Sequence variants of a minibinder against a Streptomyces anti-sigma factor antagonist

Target, the Streptomyces anti-sigma factor antagonist: MVERTVDTAMHTYTVGDQFVLALRGELDLALALTLQPVMGEALPPRPGTVVVNLCQVSFMDCSGLALLCRLRERVNDRGGRLMLLSPRPVVRRLLRLAPLDERFVVIDRLLPARTLN

Starting binder: MKKKYGVGFGLRELDDGKQVVVQIFRLTEEGSIEVHRYQITDDSVEPKTLTYPKEQVKDFYMSKEEAEKILEKIIKLENLSPEAIEILKKIINL

Folding the sequences together gives this model.
Amino acid sequence: MVERTVDTAMHTYTVGDQFVLALRGELDLALALTLQPVMGEALPPRPGTVVVNLCQVSFMDCSGLALLCRLRERVNDRGGRLMLLSPRPVVRRLLRLAPLDERFVVIDRLLPARTLN
Amino acid sequence: MKKKYGVGFGLRELDDGKQVVVQIFRLTEEGSIEVHRYQITDDSVEPKTLTYPKEQVKDFYMSKEEAEKILEKIIKLENLSPEAIEILKKIINL
Repeated sequence: MVERTVDTAMHTYTVGDQFVLALRGELDLALALTLQPVMGEALPPRPGTVVVNLCQVSFMDCSGLALLCRLRERVNDRGGRLMLLSPRPVVRRLLRLAPLDERFVVIDRLLPARTLN
Repeated sequence: MKKKYGVGFGLRELDDGKQVVVQIFRLTEEGSIEVHRYQITDDSVEPKTLTYPKEQVKDFYMSKEEAEKILEKIIKLENLSPEAIEILKKIINL
């Protein structure tokens, strides 16, 4: 396996109990179509907090928003919650403009791993 | 068969500004979707056409009425130049 668009556009990692999907590049129709079948498979069965890291996303349109909405539905269905990390200003504006039934939770940095005593 | 179409909007960050992207989705007679993509700055439009199978795109576009509402919001909130606004209006009417 030499190269796939998924490998260049998405990678995953964890910080504490947060499962992170880091996206990169232009989240347009072509990328959304490529990622949609594999993003659900990337999720753990009981994901807890899922964070979509958008800091390297330079463009988003309605297709990208639809992908995020569907991912949120899947995370919610598994008992988790979805947050967006560090969207750039133009992506933040698109999120504000979109007629969403439910706004996304946006954070500017990952929550630190916490240990309760 | 009724002609189906949709409109999508996006914003791109540039080094020295931003770019509005408009996409016109049109169903072909062969059952595929043509996406006419227009990249709009203050004084330019750059078109590109891409083609996708219909089943791949039906969940990712919006009605013309929904897109017109979003366009109005973009015009008001992004302080686009009059020239960019006229370009956007012409593209939506295509």

All structures and outcomes below were predicted by computation, and none was measured experimentally.

Variant 1. The change p.Phe9Arg fell in the binder's first strand, where Phe9 formed a backbone hydrogen bond with target Cys62. The variant was predicted to engage the target about as tightly as the starting design, which was retained. Arg9 lost that bond but packed against target Leu94 and Leu97 and hydrogen-bonded to the backbone of Arg93 and Leu94. These gains may have been offset by the lost bond and the nearby positive charge of target Arg93.

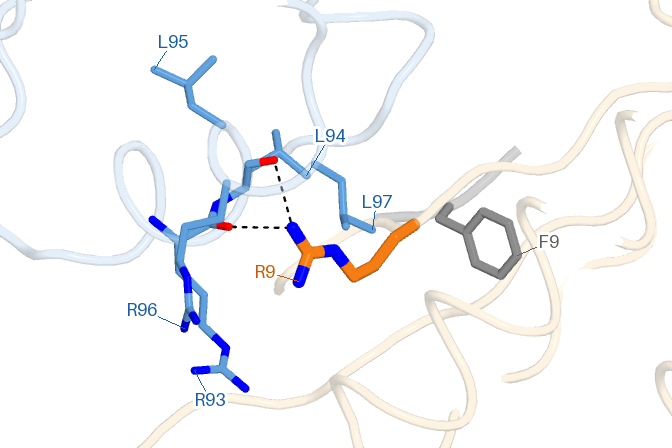
The p.Phe9Arg site with target Arg93 to Leu97, showing the old side chain in gray, the new one in orange and target residues in blue. Here and below, any dashes link polar atoms that lie close in one sampled model; some don't hold up in repeat predictions, and the text doesn't count them.

Variant 2. The change p.Gly10Leu added a side chain to the first strand, where glycine only grazed target Phe59, Met60 and Asp61. In the predictions, this variant performed worse than the starting design and was discarded. No reliable binding pose emerged. The strand probably lay too close to the target here to accommodate leucine.

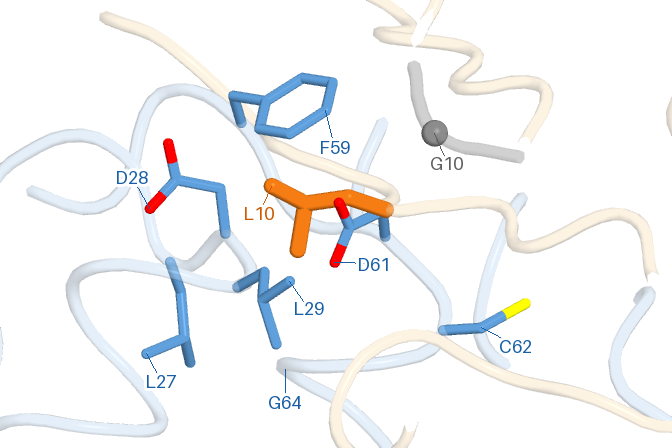
The p.Gly10Leu variant laid onto the earlier design's pose, with target Leu29, Phe59, Asp61 and Cys62 among the residues drawn.

Variant 3. The change p.Leu77Met altered a residue of the binder's helix that rested against target Leu97. When introduced, it had essentially no effect on predicted binding and was not retained. Met77 kept that contact and also reached target Arg93, suggesting that either hydrophobic side chain could cover this patch.

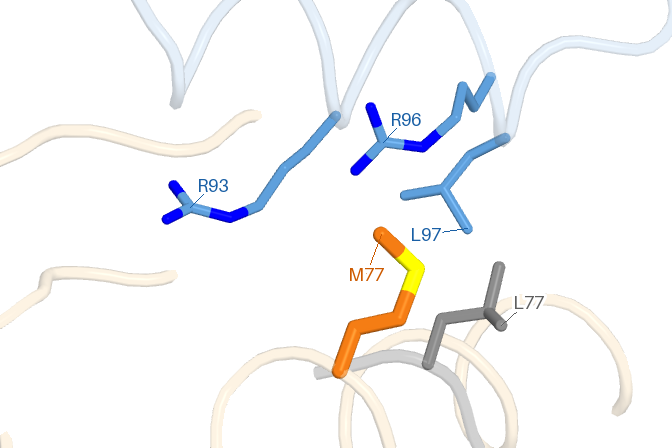
The p.Leu77Met site with target Arg93, Arg96 and Leu97.

Variant 4. This variant combined p.Arg12Glu, p.Lys18Gln, p.Ile74Leu and p.Leu77Arg. Binder Arg12, in the first strand, formed a salt bridge with target Glu26 and lay against Phe59, while binder Lys18, in the second, sat near the like-charged target Arg93. In the helix, Ile74 brushed target Leu97 and Leu77 packed against it. The predicted affinity trailed that of the starting design, and the set was dropped. No dependable pose was obtained. Glu12 would face another acid and Arg77 would bring charge to a hydrophobic contact, but neither effect was isolated.

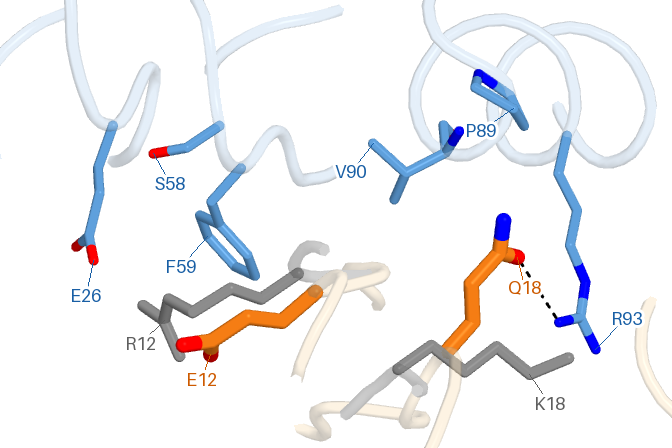
The p.Arg12Glu and p.Lys18Gln sites with target Glu26, Phe59, Val90 and Arg93 among the residues drawn.

Variant 5. The change p.Leu11Met replaced a first-strand residue that shared a backbone hydrogen bond with target Met60 and contacted Val90. Predicted to bind better, this variant was kept as the best design so far. Met11 preserved the bond and packed against target Arg93 and Leu94 instead, so its longer, flexible side chain may have fitted that helix better. Elsewhere, binder Lys48 gained a salt bridge with target Asp28, while binder Gln56 and Ile70 lost contact with target Leu33 and Pro99, respectively.

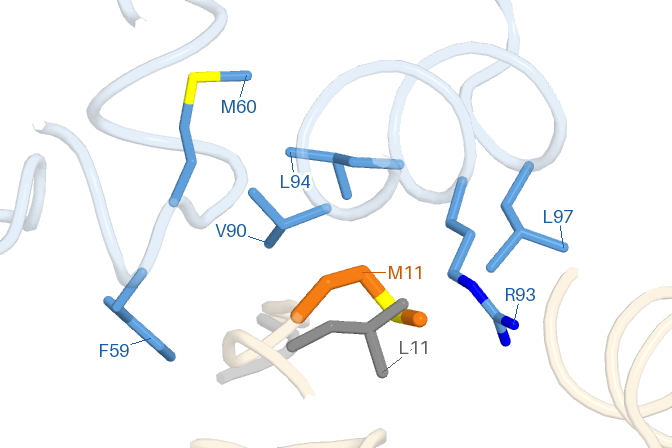
The p.Leu11Met site with target Met60, Val90, Arg93 and Leu94 among the residues drawn.

Variant 6. The changes p.Gly10Pro, p.Phe60Glu, p.Ile74Val and p.Glu78Arg were made together. Binder Gly10 lay lightly against target Phe59 to Asp61, and the binder's loop residue Phe60 nestled among target Leu29, Leu33, Ser63, Ala66 and Arg70. In the helix, Ile74 contacted target Leu97 and Glu78 paired with target Arg93. The variant was a far weaker predicted binder than the best design so far and was rejected. It yielded no credible pose. Proline in a strand, an acid in a largely hydrophobic pocket and a reversed charge were all plausible causes.

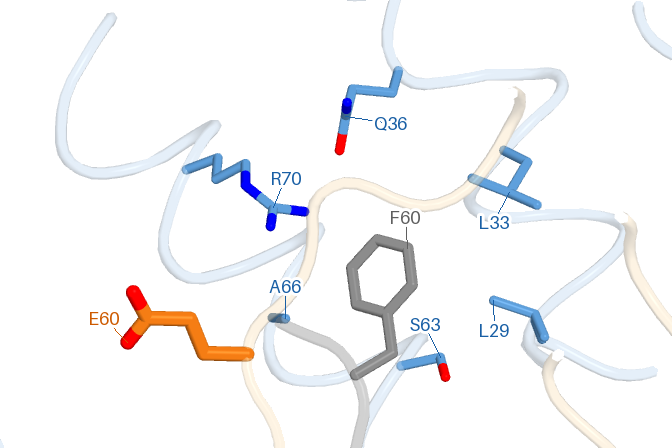
The p.Phe60Glu site laid onto the earlier design's pose, with target Leu29, Leu33, Gln36, Ser63, Ala66 and Arg70.

Variant 7. This variant carried p.Gly8Ser, p.Phe9Ile, p.Asp59Asn and p.Ile70Leu. In the first strand, Gly8 had no persistent target contact and Phe9 was backbone-bonded to target Cys62. The binder's loop residue Asp59 grazed target Arg70, and its helix residue Ile70 contacted target Leu97. The variant was predicted to engage the target more tightly than the best design so far and replaced it. Ser8 hydrogen-bonded to target Ser63 and to the backbone of Cys62 and Ser63. Binder Ile9 and Leu70 kept their predecessors' contacts, and Asn59 remained peripheral. Binder Phe25 and Val35 gained packing against target Leu29, although the backbone bonds from binder Met11 and Glu13 to target Met60 and Ser58 disappeared. The serine's bonds offered a likely explanation, but credit could not be assigned to one change.

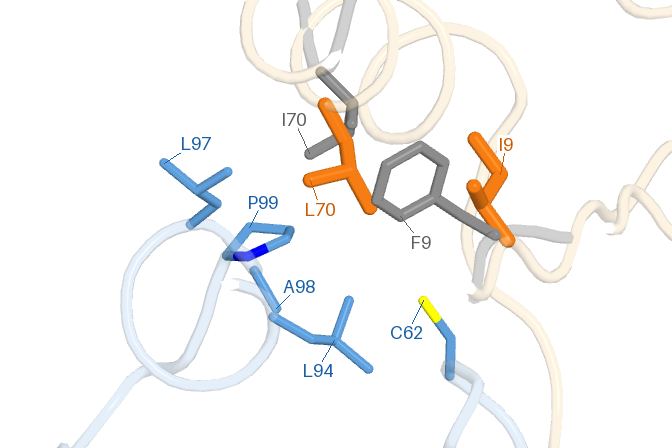
The p.Phe9Ile and p.Ile70Leu sites with target Cys62, Leu94, Leu97, Ala98 and Pro99.

Variant 8. The changes were p.Gly10Ser, p.Arg12Asp, p.Val21Met and p.Glu66Val. Binder Gly10 skirted target Phe59 to Asp61, Arg12 paired with target Glu26, and both Arg12 and second-strand Val21 leaned on target Phe59. Binder Glu66, in the helix, contacted target Pro99. The variant performed far worse in the predictions than the best design so far and was set aside. No pose could be trusted. Repulsion between binder Asp12 and target Glu26, or crowding at position 10, may have contributed.

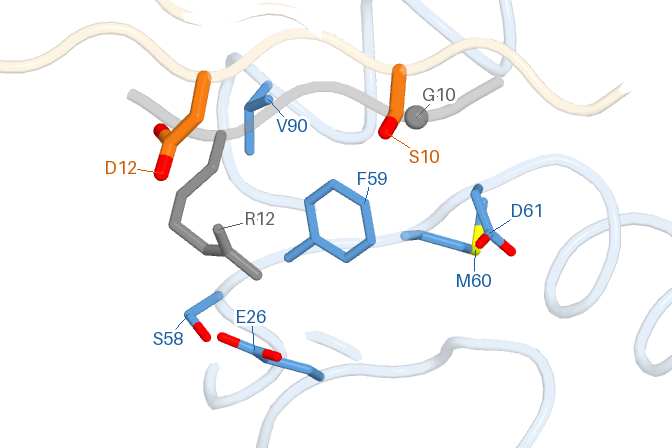
The p.Arg12Asp and p.Gly10Ser sites with target Glu26, Phe59, Met60 and Asp61 among the residues drawn.

Variant 9. This variant combined p.Ile9Ala, p.Arg12Lys, p.Tyr52Lys and p.Phe60Trp. Binder Ile9 was backbone-bonded to target Cys62, Arg12 engaged target Glu26 and Phe59, and fourth-strand Tyr52 covered target Leu29 and Leu33. Binder Phe60 filled a pocket lined by those leucines and target Ala32, Gln36, Ser63, Ala66, Leu67 and Arg70. Together, the changes severely impaired predicted binding and were discarded. No convincing pose remained. Tryptophan may have been too large for the pocket, or Lys52 too polar for the leucines, but the effects were not separable.

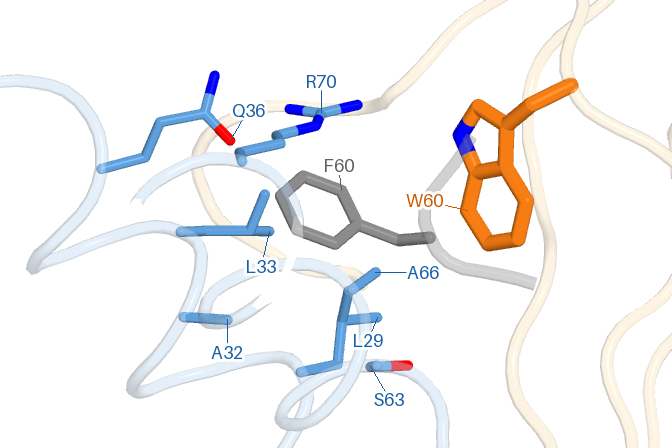
The p.Phe60Trp site laid onto the earlier design's pose, with target Leu29, Ala32, Leu33, Gln36, Ser63, Ala66 and Arg70.

Variant 10. The single change p.Glu78Arg replaced the helix glutamate that lay against target Arg93 and formed a salt bridge with it. The predicted affinity fell far below that of the best design so far, and Glu78 was retained. No reliable pose was found, probably because an attractive charge pair had become a repulsive one.

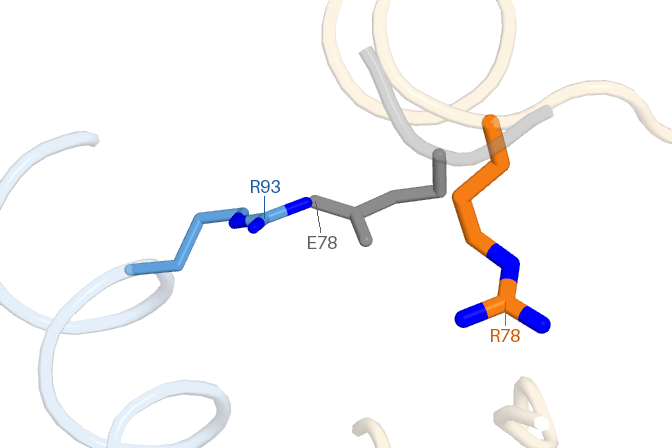
The p.Glu78Arg site with target Arg93.

Variant 11. The change p.Met62Ile affected a binder loop residue that packed against target Cys62 and Pro99. The variant was predicted to bind better and was kept as the best design so far. Ile62 touched the same residues, so the contacts alone did not explain the gain. A stiffer, branched side chain of similar volume may have fitted the space more snugly.

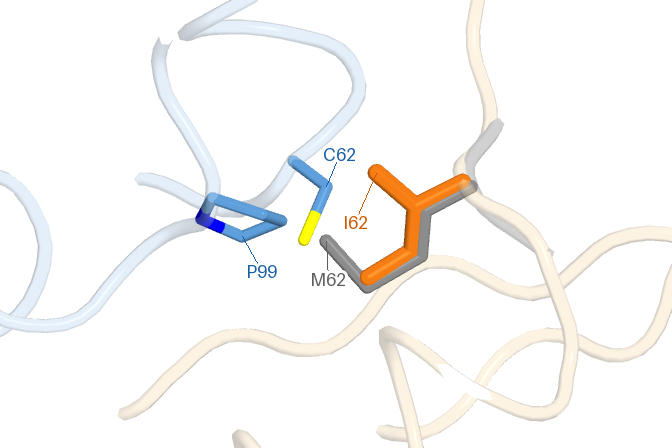
The p.Met62Ile site with target Cys62 and Pro99.

Variant 12. The change p.Arg12Phe put an aromatic ring in place of the arginine that paired with target Glu26 and lay on Phe59. This variant was a much weaker predicted binder than the best design so far and was dropped. It had no dependable pose. Any stacking on target Phe59 apparently could not replace the salt bridge.

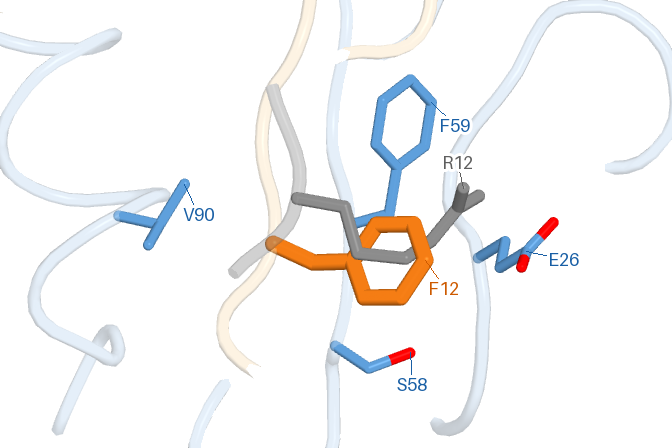
The p.Arg12Phe site with target Glu26, Ser58, Phe59 and Val90.

Variant 13. The change p.Glu13Pro altered a first-strand residue in contact with target Val90. The variant was predicted to engage the target less tightly than the best design so far and was not kept. Pro13 still touched target Val90, leaving the loss unexplained by contacts. Proline's constrained backbone and missing amide hydrogen may have disturbed the strand.

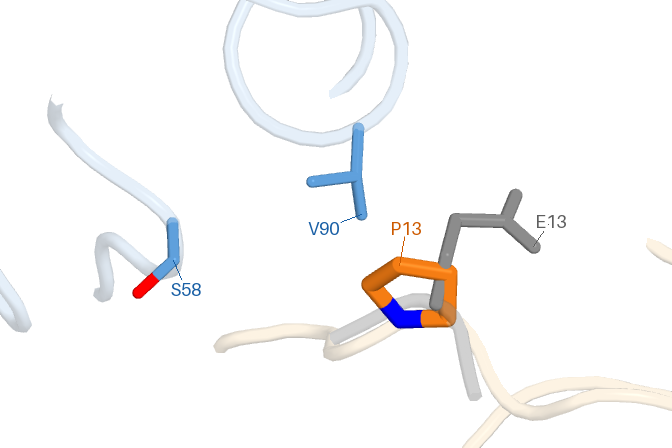
The p.Glu13Pro site with target Ser58 and Val90.

Variant 14. The change p.Ser8Asn enlarged the binder residue that hydrogen-bonded to target Cys62 and Ser63. In the predictions, the variant performed far worse than the best design so far and was rejected. No credible pose emerged. Although asparagine can also form hydrogen bonds, it was probably too bulky for a site that had accommodated glycine and serine.

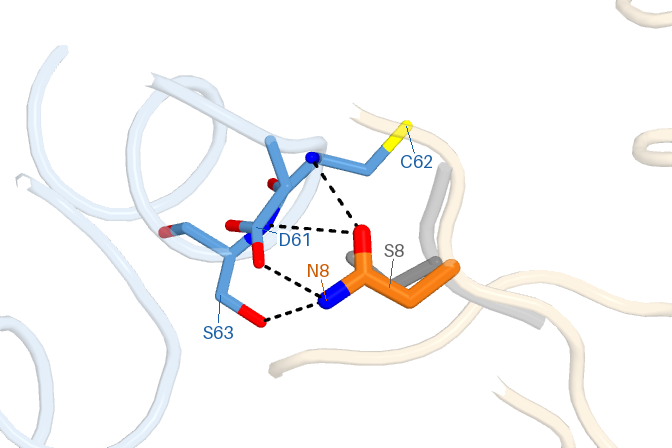
The p.Ser8Asn site with target Asp61, Cys62 and Ser63.

Variant 15. The change p.Lys48Ser shortened a fourth-strand residue that by then had no persistent target contact. It left predicted binding essentially unchanged and was not adopted. Ser48 made no lasting contact either, suggesting that the earlier salt bridge with target Asp28 was incidental.

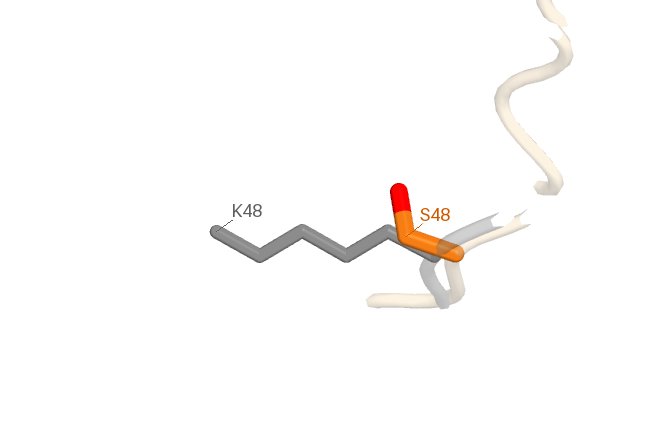
The p.Lys48Ser site, with no target residue near enough to be drawn.

Variant 16. The change p.Ile62Val trimmed the binder loop residue lying against target Cys62 and Pro99. The predicted affinity trailed that of the best design so far, and isoleucine was retained. Val62 touched target Cys62 but no longer Pro99, and binder Ser8 lost a hydrogen bond to target Ser63, although binder Met11 gained contact with target Leu94. Branching alone thus seemed insufficient without isoleucine's reach.

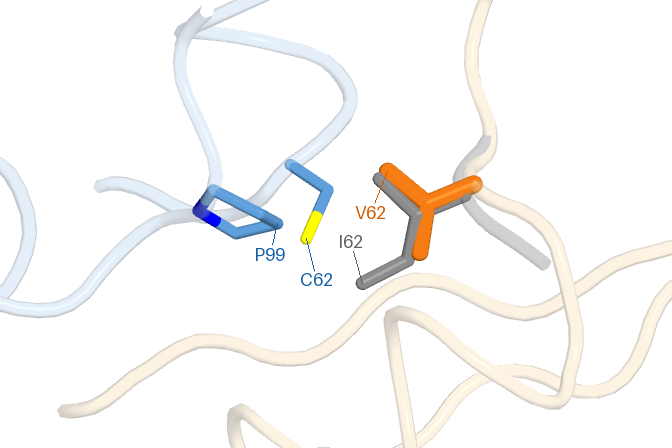
The p.Ile62Val site with target Cys62 and Pro99.

Variant 17. The changes p.Ile9Lys, p.Glu13Met, p.Tyr52Leu and p.Phe60Trp were combined. Binder Ile9 was backbone-bonded to target Cys62, Glu13 contacted target Val90, Tyr52 covered target Leu29 and Leu33, and Phe60 occupied the adjoining pocket. Predicted to bind far worse than the best design so far, the variant was dropped. The binder shifted on the target. Met13 made broad contacts around target Ser58 and Val90, and Leu52 still touched both leucines. However, Trp60 reached only target Leu29, Lys9 lost the backbone bond, and Ser8 lost its hydrogen bonds. The new packing apparently could not replace these anchors, though no single change could be blamed.

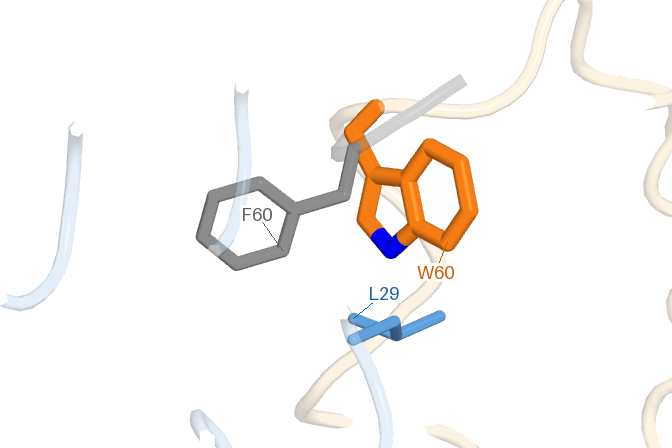
The p.Phe60Trp site with target Leu29, the old binder laid onto the new pose.

Variant 18. The change p.Glu78Leu removed the charge from the helix residue paired with target Arg93. This variant was a weaker predicted binder than the best design so far and was discarded. Leu78 only brushed target Arg93, and binder Leu77 traded its contact with target Leu97 for one with Arg93. The loss was milder than with arginine, consistent with removing an attraction without adding a repulsion.

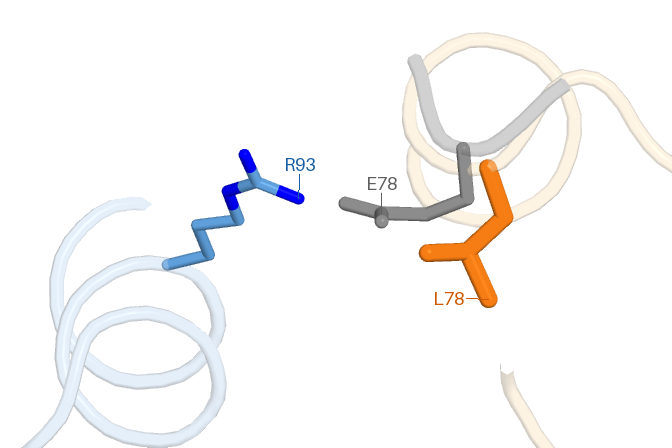
The p.Glu78Leu site with target Arg93.

The best design overall was variant 11, which carried p.Gly8Ser, p.Phe9Ile, p.Leu11Met, p.Asp59Asn, p.Met62Ile and p.Ile70Leu. It was predicted to bind far better than the starting design, with a well-defined interface.

Final binder: MKKKYGVSIGMRELDDGKQVVVQIFRLTEEGSIEVHRYQITDDSVEPKTLTYPKEQVKNFYISKEEAEKLLEKIIKLENLSPEAIEILKKIINL

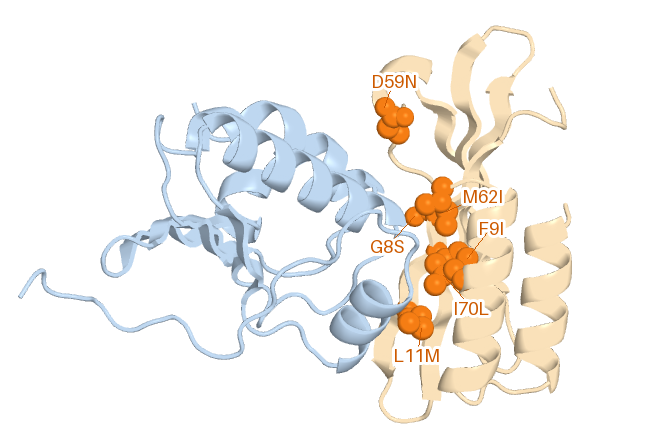
The final complex, with the target in pale blue, the binder in pale orange and the side chains that differ from the start as orange spheres.

The predictions favored a binder strand lying close to target Phe59 to Ser63, with a small hydrogen-bonding serine at binder position 8, a backbone bond from position 9 to target Cys62, and glycine at 10. They also favored complementary charges, with binder Arg12 opposite target Glu26 and binder Glu78 opposite target Arg93. Isoleucine at binder position 62 spanned target Cys62 and Pro99 best. Methionine was preferred to leucine at 11, although it kept no steady target contact in the final model.

Hydrophobic packing carried much of the remaining modelled interface. Binder Phe60 filled the pocket beside target Leu29 and Leu33, binder Tyr52 covered those leucines, and binder Leu70 and Leu77 rested on target Leu97, with methionine equally acceptable at 77. The predictions argued against added bulk at binder positions 8 and 10, proline at 13, valine at 62 and loss of either salt bridge. Replacing Phe60 or Tyr52 also appeared unfavorable, but was tested only alongside other changes.